# Substitutions in a nanobody against the HigA antidote protein

The target was a HigA family addiction module antidote protein from Pseudomonadota.

Target sequence, possibly a single domain: MRTLGYVTPGDVLREEFLEPLAISGRQLARDIGVAPNRISQLLKGERSVTAETALLLAKRFETSPEFWLNLQNSHDLEKARDKLSASGLSFPEWGPHSSVL

Starting nanobody, numbered sequentially along the chain: QVQLVESGGGLVQAGGSLRLSCAASGISFRFSDIGWYRQAPGKERELVAGIEGVLGSTYYADSVKGRFTISRDNAKNTVYLQMNSLKPEDTAVYYCAASRAGGPRYDYWGQGTQVTVSS

The two are predicted to dock like this:
């Protein structure tokens, strides 16, 4: 089971874009000009979204590139927060400024 | 298949409060931008407040900043607009709007709910 912060960009790519549009990972790789294993690794959560990948996905799906980078950052922050909290650290509620990108 | 249903509008005296609700279905609620626009008679539709998908950042028109608060309940797929210190100038039809996941614009619109603020 996933929380919002544990959702990888790959999960969002699969569930919100590829599946509804009936696009395979292989077709996506062709469409944006990258090796198929980059897409497969992204979908598996084994590869992070880089700025280059965010731009390519943004163009292909008519999103902003920040949409993809924000998904990556949100995932990484929540994962790190859970790991550090399990080790006994606590964190304040950051203000509205900390949630803006 | 996307539905946005607004509620909570009505008549209120200046200085009063209302809470609008927008129940959403058929969109990727967590990853969509959702916002409120308003349109007074004879005027263009204008942005009032929005809440971004993913990070949940909020933004407000200058004319409502400090008086209106947007919030989101992901469990209920509902966005709220708490409107305090209402003024006659806030009188308008209020529309809920949503984007598709990651989309650059609000593609989906509700039917609108009337807010009337009397002096």
């Amino acid at each position: 089971m996933r929380t919002l912060g544990y959702v990888t960009p790959g999960d969002v790519l699969r569930e919100e874009f590829l599946e509804p549009l009936a696009i395979s990972g292989r077709q996506l790789a062709r469409d944006i000009g990258v090796a198929p294993n980059r897409i497969s690794q992204l979908l598996k959560g084994e590869r992070s979204v880089t700025a280059e990948t965010a731009l390519l996905l943004a163009k292909r799906f008519e999103t902003s590139p920040e949409f993809w980078l924000n998904l990556q950052n949100s995932h990484d922050l929540e994962k790190a927060r859970d790991k550090l909290s399990a080790s006994g650290l606590s964190f304040p509620e950051w203000g509205p400024h900390s949630s803006v990108l | 298949q996307v539905q946005l249903v607004e509620s909570g509008g009505g008549l209120v005296q200046a200085g009063g409060s209302l809470r609008l609700s927008c129940a959403a279905s058929g969109i990727s609620f967590r990853f969509s931008d959702i916002g409120w626009y308003r349109q007074a008679p004879g005027k263009e539709r204008e942005l009032v407040a929005g809440i971004e998908g993913v990070l949940g950042s909020t933004y407000y028109a200058d004319s409502v900043k400090g008086r209106f608060t947007i919030s989101r309940d992901n469990a209920k797929n509902t966005v709220y607009l708490q409107m305090n210190s209402l003024k006659p100038e806030d009188t308008a039809v209020y529309y809920c709007a949503a984007s598709r996941a990651g989309g650059p614009r609000y593609d989906y619109w509700g039917q609108g709910t009337q807010v009337t603020v009397s002096s």

Nothing was measured in an assay, and all structures and effects on binding are a model's predictions.

## Trial 1: S28N and G102A

Carrying S28N and G102A, the binder was predicted to bind far less readily than the starting design, which remained the running best. Ser28 in CDR1 had made no steady contact, while Gly102 in CDR3 had grazed the target's Glu62, Thr63, Ser64 and Phe67. The variant had no reliable pose. Even a methyl group may have crowded that close approach, though Asn28 could also have contributed.

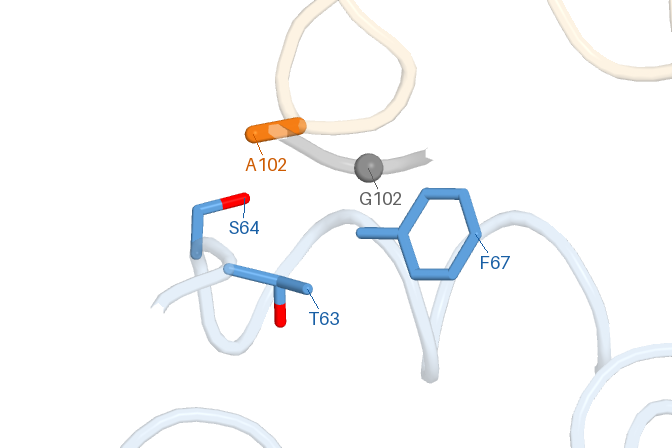
G102A beside the target's Thr63, Ser64 and Phe67, with old side chains gray, new ones orange and target residues blue. Only one of the repeated predictions is pictured each time, with dashes for its possible hydrogen bonds; the text follows the consensus of the predictions, so the two can differ.

## Trial 2: G53P and P104R

With G53P and P104R in place, predicted binding was stronger, and this became the running best. In CDR2, Pro53 packed against the target's Phe67, where glycine had made no steady contact. In CDR3, Arg104 brushed the target's Glu62, Thr63 and Ser64, whereas proline had brushed only Glu62.

The pose shifted: the binder's Ala101 reached the target's Glu16, and its Arg100 lost hydrogen bonds to the backbone of Phe61 and Glu62. Proline's nonpolar ring plausibly suited Phe67, but neither substitution was isolated.

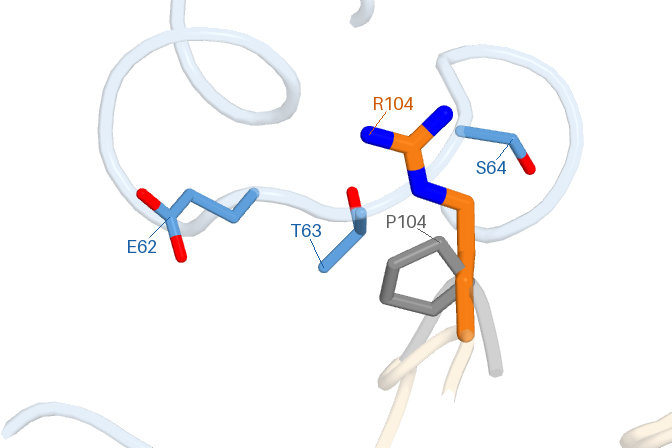
P104R with the target's Glu62, Thr63 and Ser64.

## Trial 3: S99T and A101V

There was reason to expect that S99T and A101V, both in CDR3, weakened binding, so they were dropped. Position 99 had no steady contact before or after, and Val101 lay against the target's Glu16 and Phe17 as alanine had. The binder's Arg100 even regained its hydrogen bond to the target's Phe61 backbone. The contacts did not explain the decline.

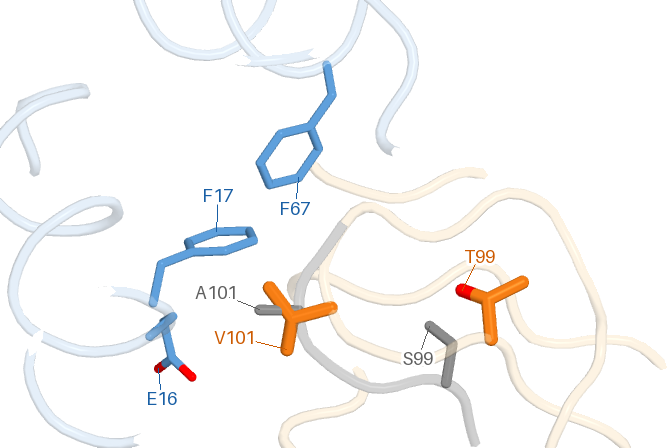
A101V and S99T with the target's Glu16, Phe17 and Phe67.

## Trial 4: I34M and A101V

Per the model, I34M with A101V probably raised affinity, and both were kept. Position 34 in CDR1 made no steady contact either way. In a shifted pose, Val101 packed against the target's Phe17 and Phe67, where alanine had met Glu16 and Phe17. The binder also gained a hydrogen bond from Ser28 to the target's Glu16, a backbone-to-backbone hydrogen bond from Gly102 to Ser64, and packing of Arg104 against Ser64.

Valine suits aromatic neighbours, but it had also been present in trial 3, so any benefit apparently depended on the accompanying substitution.

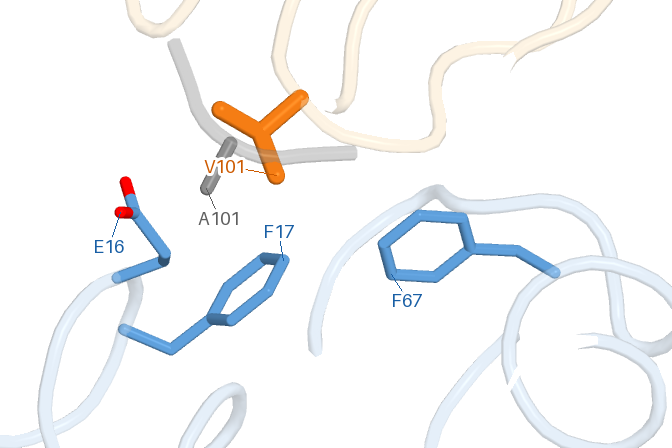
A101V with the target's Glu16, Phe17 and Phe67.

## Trial 5: S28L and G102E

Given S28L and G102E, the binder was expected to bind far less readily, and the pair was discarded. No dependable pose emerged. Leucine could not have kept Ser28's hydrogen bond to the target's Glu16. Glutamate added bulk and negative charge where Gly102 had bonded to the target's Ser64 backbone, near the acidic Glu62.

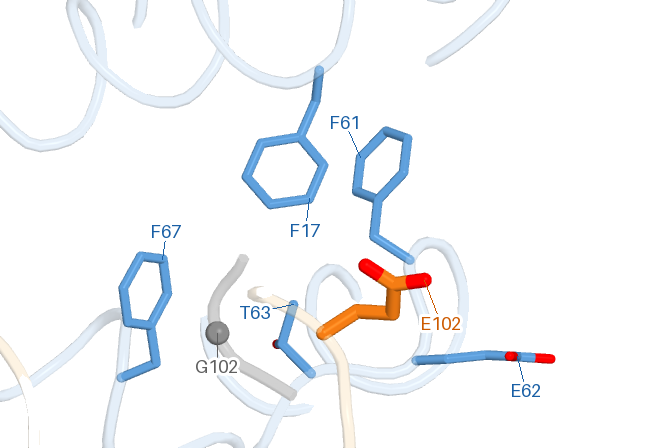
G102E overlaid on the earlier pose, with the target's Phe17, Phe61, Glu62, Thr63 and Phe67.

## Trial 6: F31V and V101I

With F31V and V101I, modelled binding was far weaker, and the running best stood. Phe31 in CDR1 had covered the target's Leu4, Val12, Glu16, Phe67 and Leu71, and the binder's Val101 had rested on Phe17 and Phe67. The variant could not be placed confidently. Valine was probably too small for the largely nonpolar patch under Phe31, though isoleucine's share of the loss was unknown.

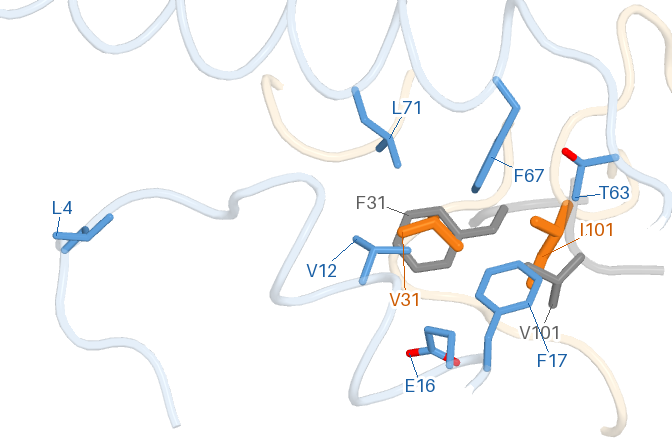
F31V and V101I with the target's Leu4, Val12, Glu16, Phe17, Thr63, Phe67 and Leu71.

## Trial 7: D33S and Y106F

D33S and Y106F were expected to strengthen binding, and both were carried forward. Neither position 33 in CDR1 nor position 106 in CDR3 touched the target steadily, before or after, so contacts offered no explanation. Removing a negative charge may have helped against a site containing the target's Glu16 and Glu62, but that was conjecture.

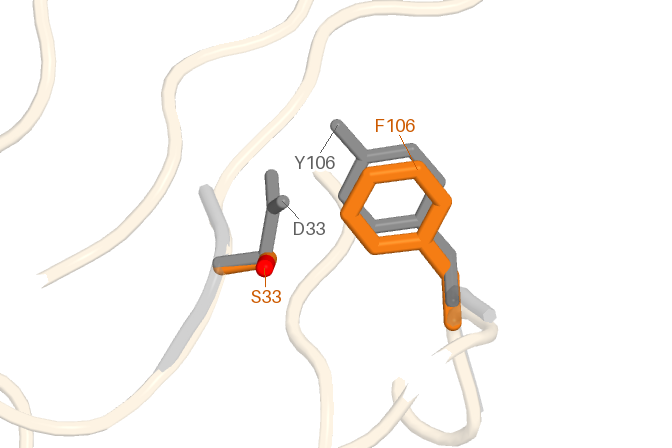
D33S and Y106F, with no target residue close enough to draw.

## Trial 8: R30W and F31V

The model indicated that R30W with F31V probably lowered affinity sharply, and neither was kept. In CDR1, Arg30 had skimmed the target's Arg2 and Val7, whereas Trp30 packed against Met1, Val7, Val12 and Leu71. Val31, however, kept only Phe67, giving up Val12, Glu16 and Leu71.

The pose moved, and the binder lost Val101's contact with Phe67 and Gly102's bond to Ser64. A large aromatic next door apparently could not stand in for Phe31.

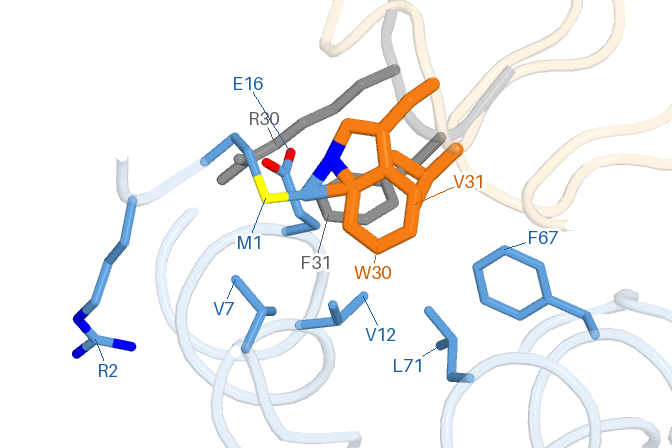
F31V and R30W with the target's Met1, Arg2, Val7, Val12, Glu16, Phe67 and Leu71.

## Trial 9: F31D and L55V

Bearing F31D and L55V, the binder was predicted to bind far less readily and was set aside. Its pose was uncertain. Aspartate replaced Phe31's ring with a negative charge, a poor match for the target's Val12, Phe67, Leu71 and acidic Glu16. In CDR2, valine shortened the side chain that had packed against the target's Asn70.

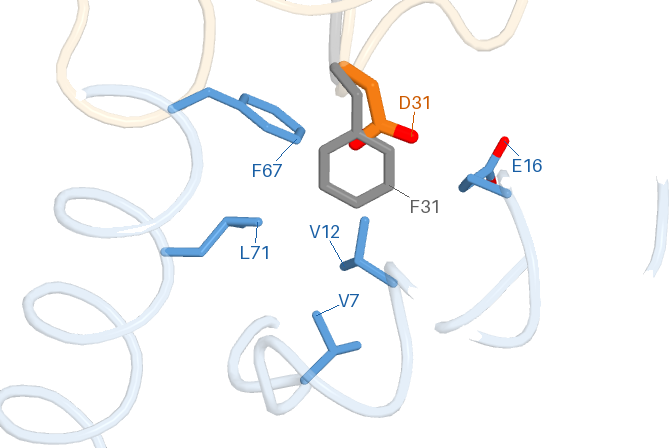
F31D overlaid on the earlier pose, with the target's Val7, Val12, Glu16, Phe67 and Leu71.

## Trial 10: V54Y and V101Y

With V54Y and V101Y in place, computed binding fell far below the running best, which was retained. Val54 in CDR2 had nestled against the target's Phe67, Asn70 and Leu71, and Val101 by then lay against Glu16, Phe17 and Phe67. No credible pose was found, suggesting that at least one of these sites lacked room for tyrosine.

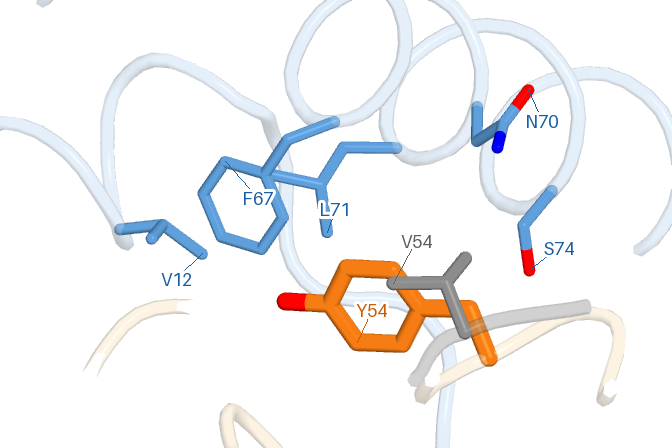
V54Y overlaid on the earlier pose, with the target's Val12, Phe67, Asn70, Leu71 and Ser74.

## Trial 11: S28L and G102A

There was reason to expect much weaker binding from S28L and G102A, and the pair was dropped. The model settled on no clear pose. Leucine again removed the hydroxyl that had bonded to the target's Glu16. Alanine fared no better than glutamate at the position bonded to Ser64, so charge alone seemed unlikely to explain trial 5.

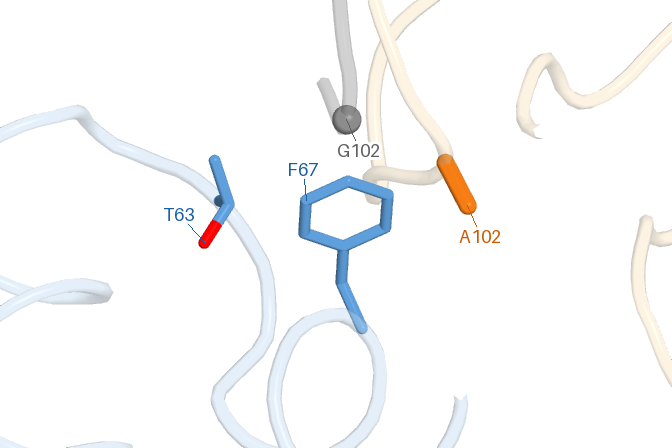
G102A with the target's Thr63 and Phe67.

## Trial 12: S28I and G102V

Per the model, S28I with G102V probably cut affinity steeply, leaving the running best unchanged. Again there was no trustworthy pose. Isoleucine offered no side-chain hydrogen bond to the target's Glu16, and branched valine may have kept the CDR3 backbone from reaching Ser64. With both positions changed, the effects could not be separated.

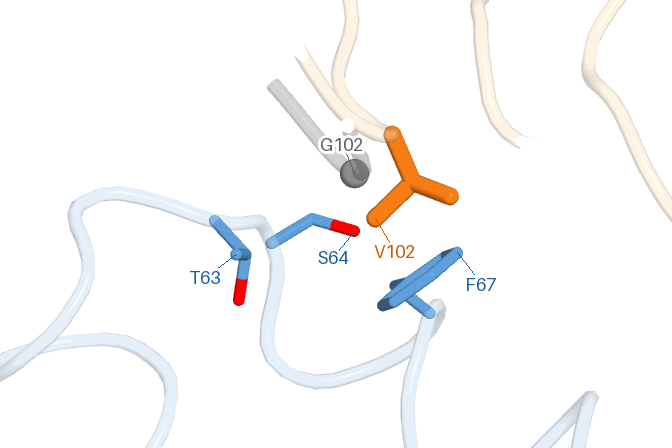
G102V overlaid on the earlier pose, with the target's Thr63, Ser64 and Phe67.

## Trial 13: L55F and S57T

Carrying L55F and S57T in CDR2, the binder was predicted to bind more readily and became the running best. Leu55 had packed only against the target's Asn70, while Phe55 extended along that helix to Asn73, Ser74 and Leu77. Position 57 made no steady contact as either residue. The broad ring lying along the helix was the likelier cause, although it was not tested alone.

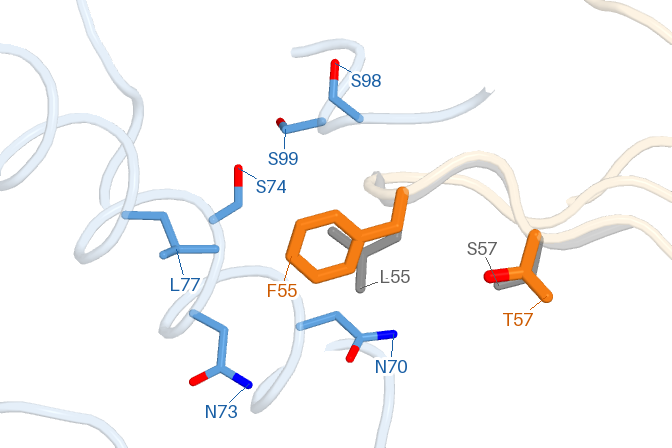
L55F and S57T with the target's Asn70, Asn73, Ser74, Leu77, Ser98 and Ser99.

## Trial 14: F31N and F55S

With F31N and F55S, predicted binding was far weaker, and both were rejected. Asn31 formed a hydrogen bond to the target's Glu16 and still met Phe67, but lost Val12 and Leu71. Ser55 gave up the packing along the helix and merely grazed the target's Asn70 and His97. The new hydrogen bond apparently could not repay the lost aromatic packing.

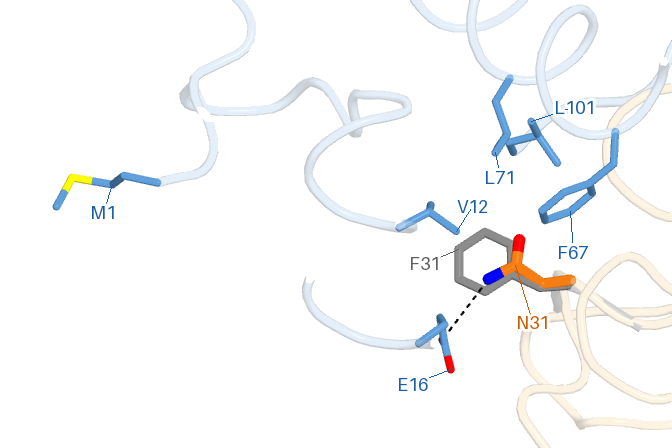
F31N with the target's Met1, Val12, Glu16, Phe67, Leu71 and Leu101.

## Trial 15: F31Y and G103S

F31Y and G103S were expected to leave binding about the same, so the running best stayed. Tyr31 covered the target's Val12, Glu16, Phe67 and Leu71 as phenylalanine had, suggesting that the ring was what mattered. In CDR3, Ser103 added a light touch on the target's Ser64 to those glycine had made on Glu62 and Thr63.

As the pose shifted, the binder's Arg104 gained a salt bridge to the target's Glu66 but stopped packing against Thr63, and its Val101 left Glu16. These changes may have offset each other.

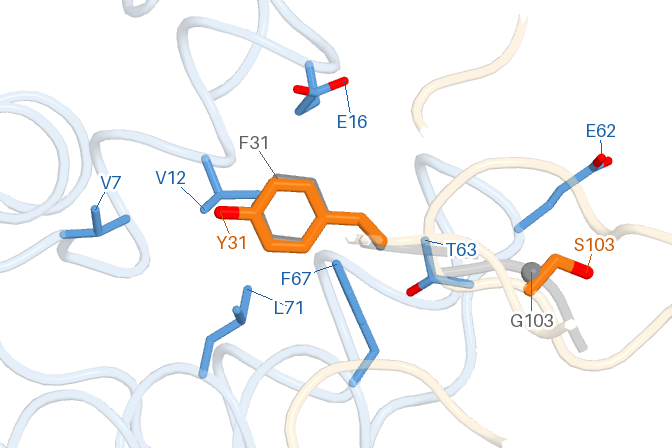
F31Y and G103S with the target's Val7, Val12, Glu16, Glu62, Thr63, Phe67 and Leu71.

## Trial 16: V101Y and G103E

According to the model, V101Y with G103E probably reduced affinity greatly, and neither was adopted. The variant had no well-defined pose. Tyrosine may have overfilled valine's place against the target's Glu16, Phe17 and Phe67. Glutamate, replacing a glycine that had brushed the target's Glu62 and Thr63, may have added charge repulsion.

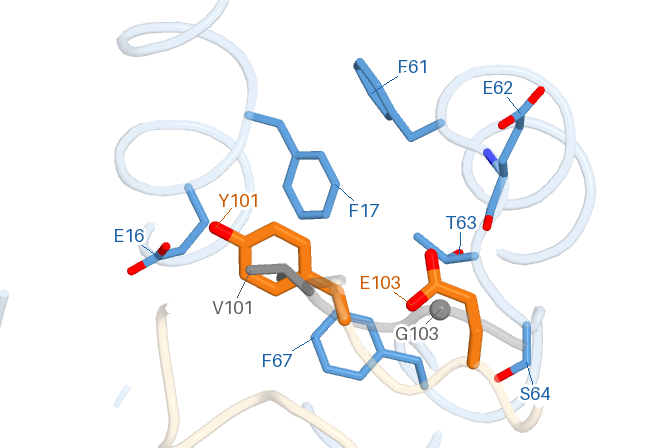
V101Y and G103E overlaid on the earlier pose, with the target's Glu16, Phe17, Phe61, Glu62, Thr63, Ser64 and Phe67.

## Trial 17: S28M and V54Y

Given S28M and V54Y, the binder was expected to bind far less readily and was not pursued. It could not be positioned reliably. Methionine removed the hydroxyl bonded to the target's Glu16, and tyrosine again put a large ring where valine had fitted against Phe67, Asn70 and Leu71. Either might have been enough.

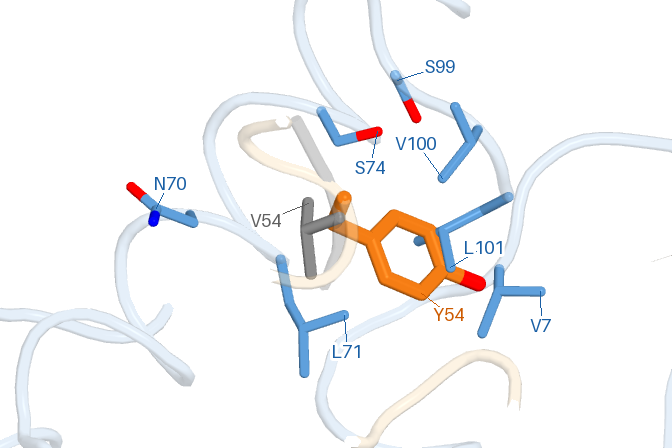
V54Y overlaid on the earlier pose, with the target's Val7, Asn70, Leu71, Ser74, Ser99, Val100 and Leu101.

## Trial 18: G102A and R104G

With G102A and R104G in place, modelled binding was far weaker, and the running best held. No convincing pose remained. Gly102 had bonded to the target's Ser64 backbone, and Arg104 had packed against Thr63 and Ser64. This loss came with Ser28 intact, adding to the case that position 102 needed glycine, though removing the arginine side chain could also have accounted for it.

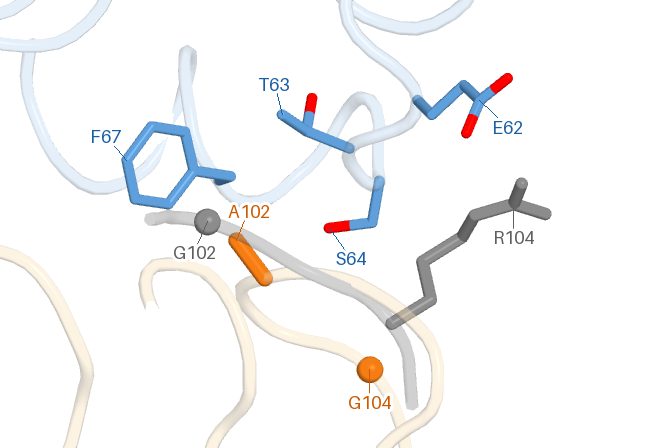
G102A and R104G with the target's Glu62, Thr63, Ser64 and Phe67.

## Trial 19: F55R and T58L

There was reason to expect that F55R and T58L in CDR2 weakened binding greatly, so they were discarded. The pose was unresolved. Flexible, charged arginine probably made a poor replacement for the ring that had lain against the target's Asn70, Asn73, Ser74 and Leu77. Thr58 had only skimmed the target's His97, and leucine's role was unclear.

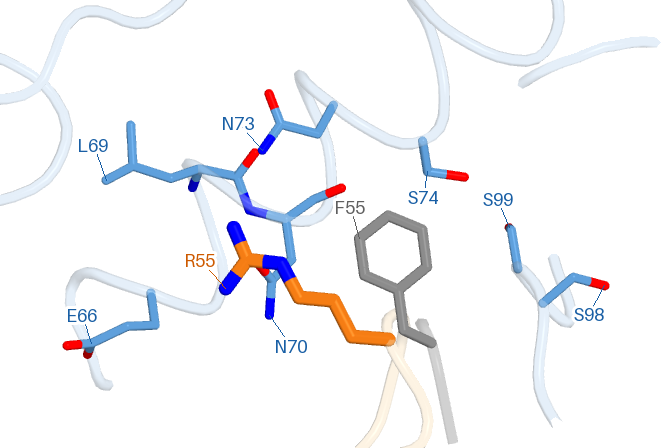
F55R overlaid on the earlier pose, with the target's Glu66, Leu69, Asn70, Asn73, Ser74, Ser98 and Ser99.

## The final design

The best design came from trial 13 and carried D33S, I34M, G53P, L55F, S57T, A101V, P104R and Y106F. It was predicted to bind far better than the starting design, with a confidently modelled interface.

Final sequence: QVQLVESGGGLVQAGGSLRLSCAASGISFRFSSMGWYRQAPGKERELVAGIEPVFGTTYYADSVKGRFTISRDNAKNTVYLQMNSLKPEDTAVYYCAASRVGGRRFDYWGQGTQVTVSS

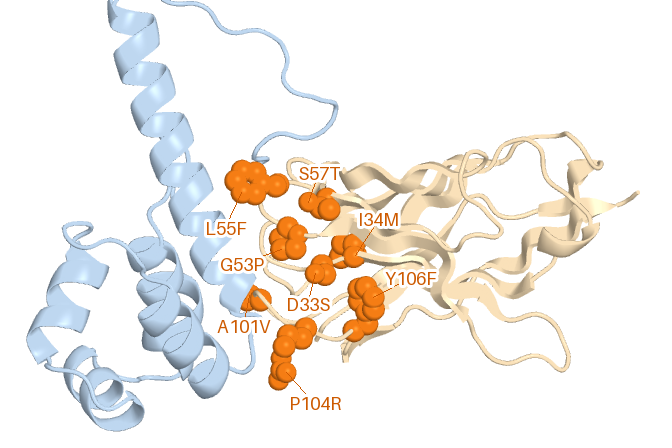
The whole final complex, with the target pale blue, the binder pale orange and side chains that differ from the start as orange spheres.

## What this target wants from a binder

The predictions favored nonpolar packing around the target's Phe67. Binder position 31 did best with phenylalanine or tyrosine covering Val12, Glu16, Phe67 and Leu71. Compact Pro53, Val54 and Val101 surrounded Phe67, with Val101 also reaching Glu16 and Phe17. Phenylalanine at binder position 55 extended the interface along the helix from Asn70 to Leu77.

The favored polar contacts joined the binder's Ser28 to the target's Glu16, its Gly102 to the Ser64 backbone, and its framework Asn74 to the target's Val100 backbone. The binder's Arg104 rested against the loop at Thr63 and Ser64.

The predictions argued against valine, aspartate or asparagine at binder position 31, tyrosine at 54 or 101, valine, serine or arginine at 55, and replacing Ser28 or Gly102. Because substitutions always came in pairs, these preferences were inferences, best supported where a position gave the same result alongside different partners.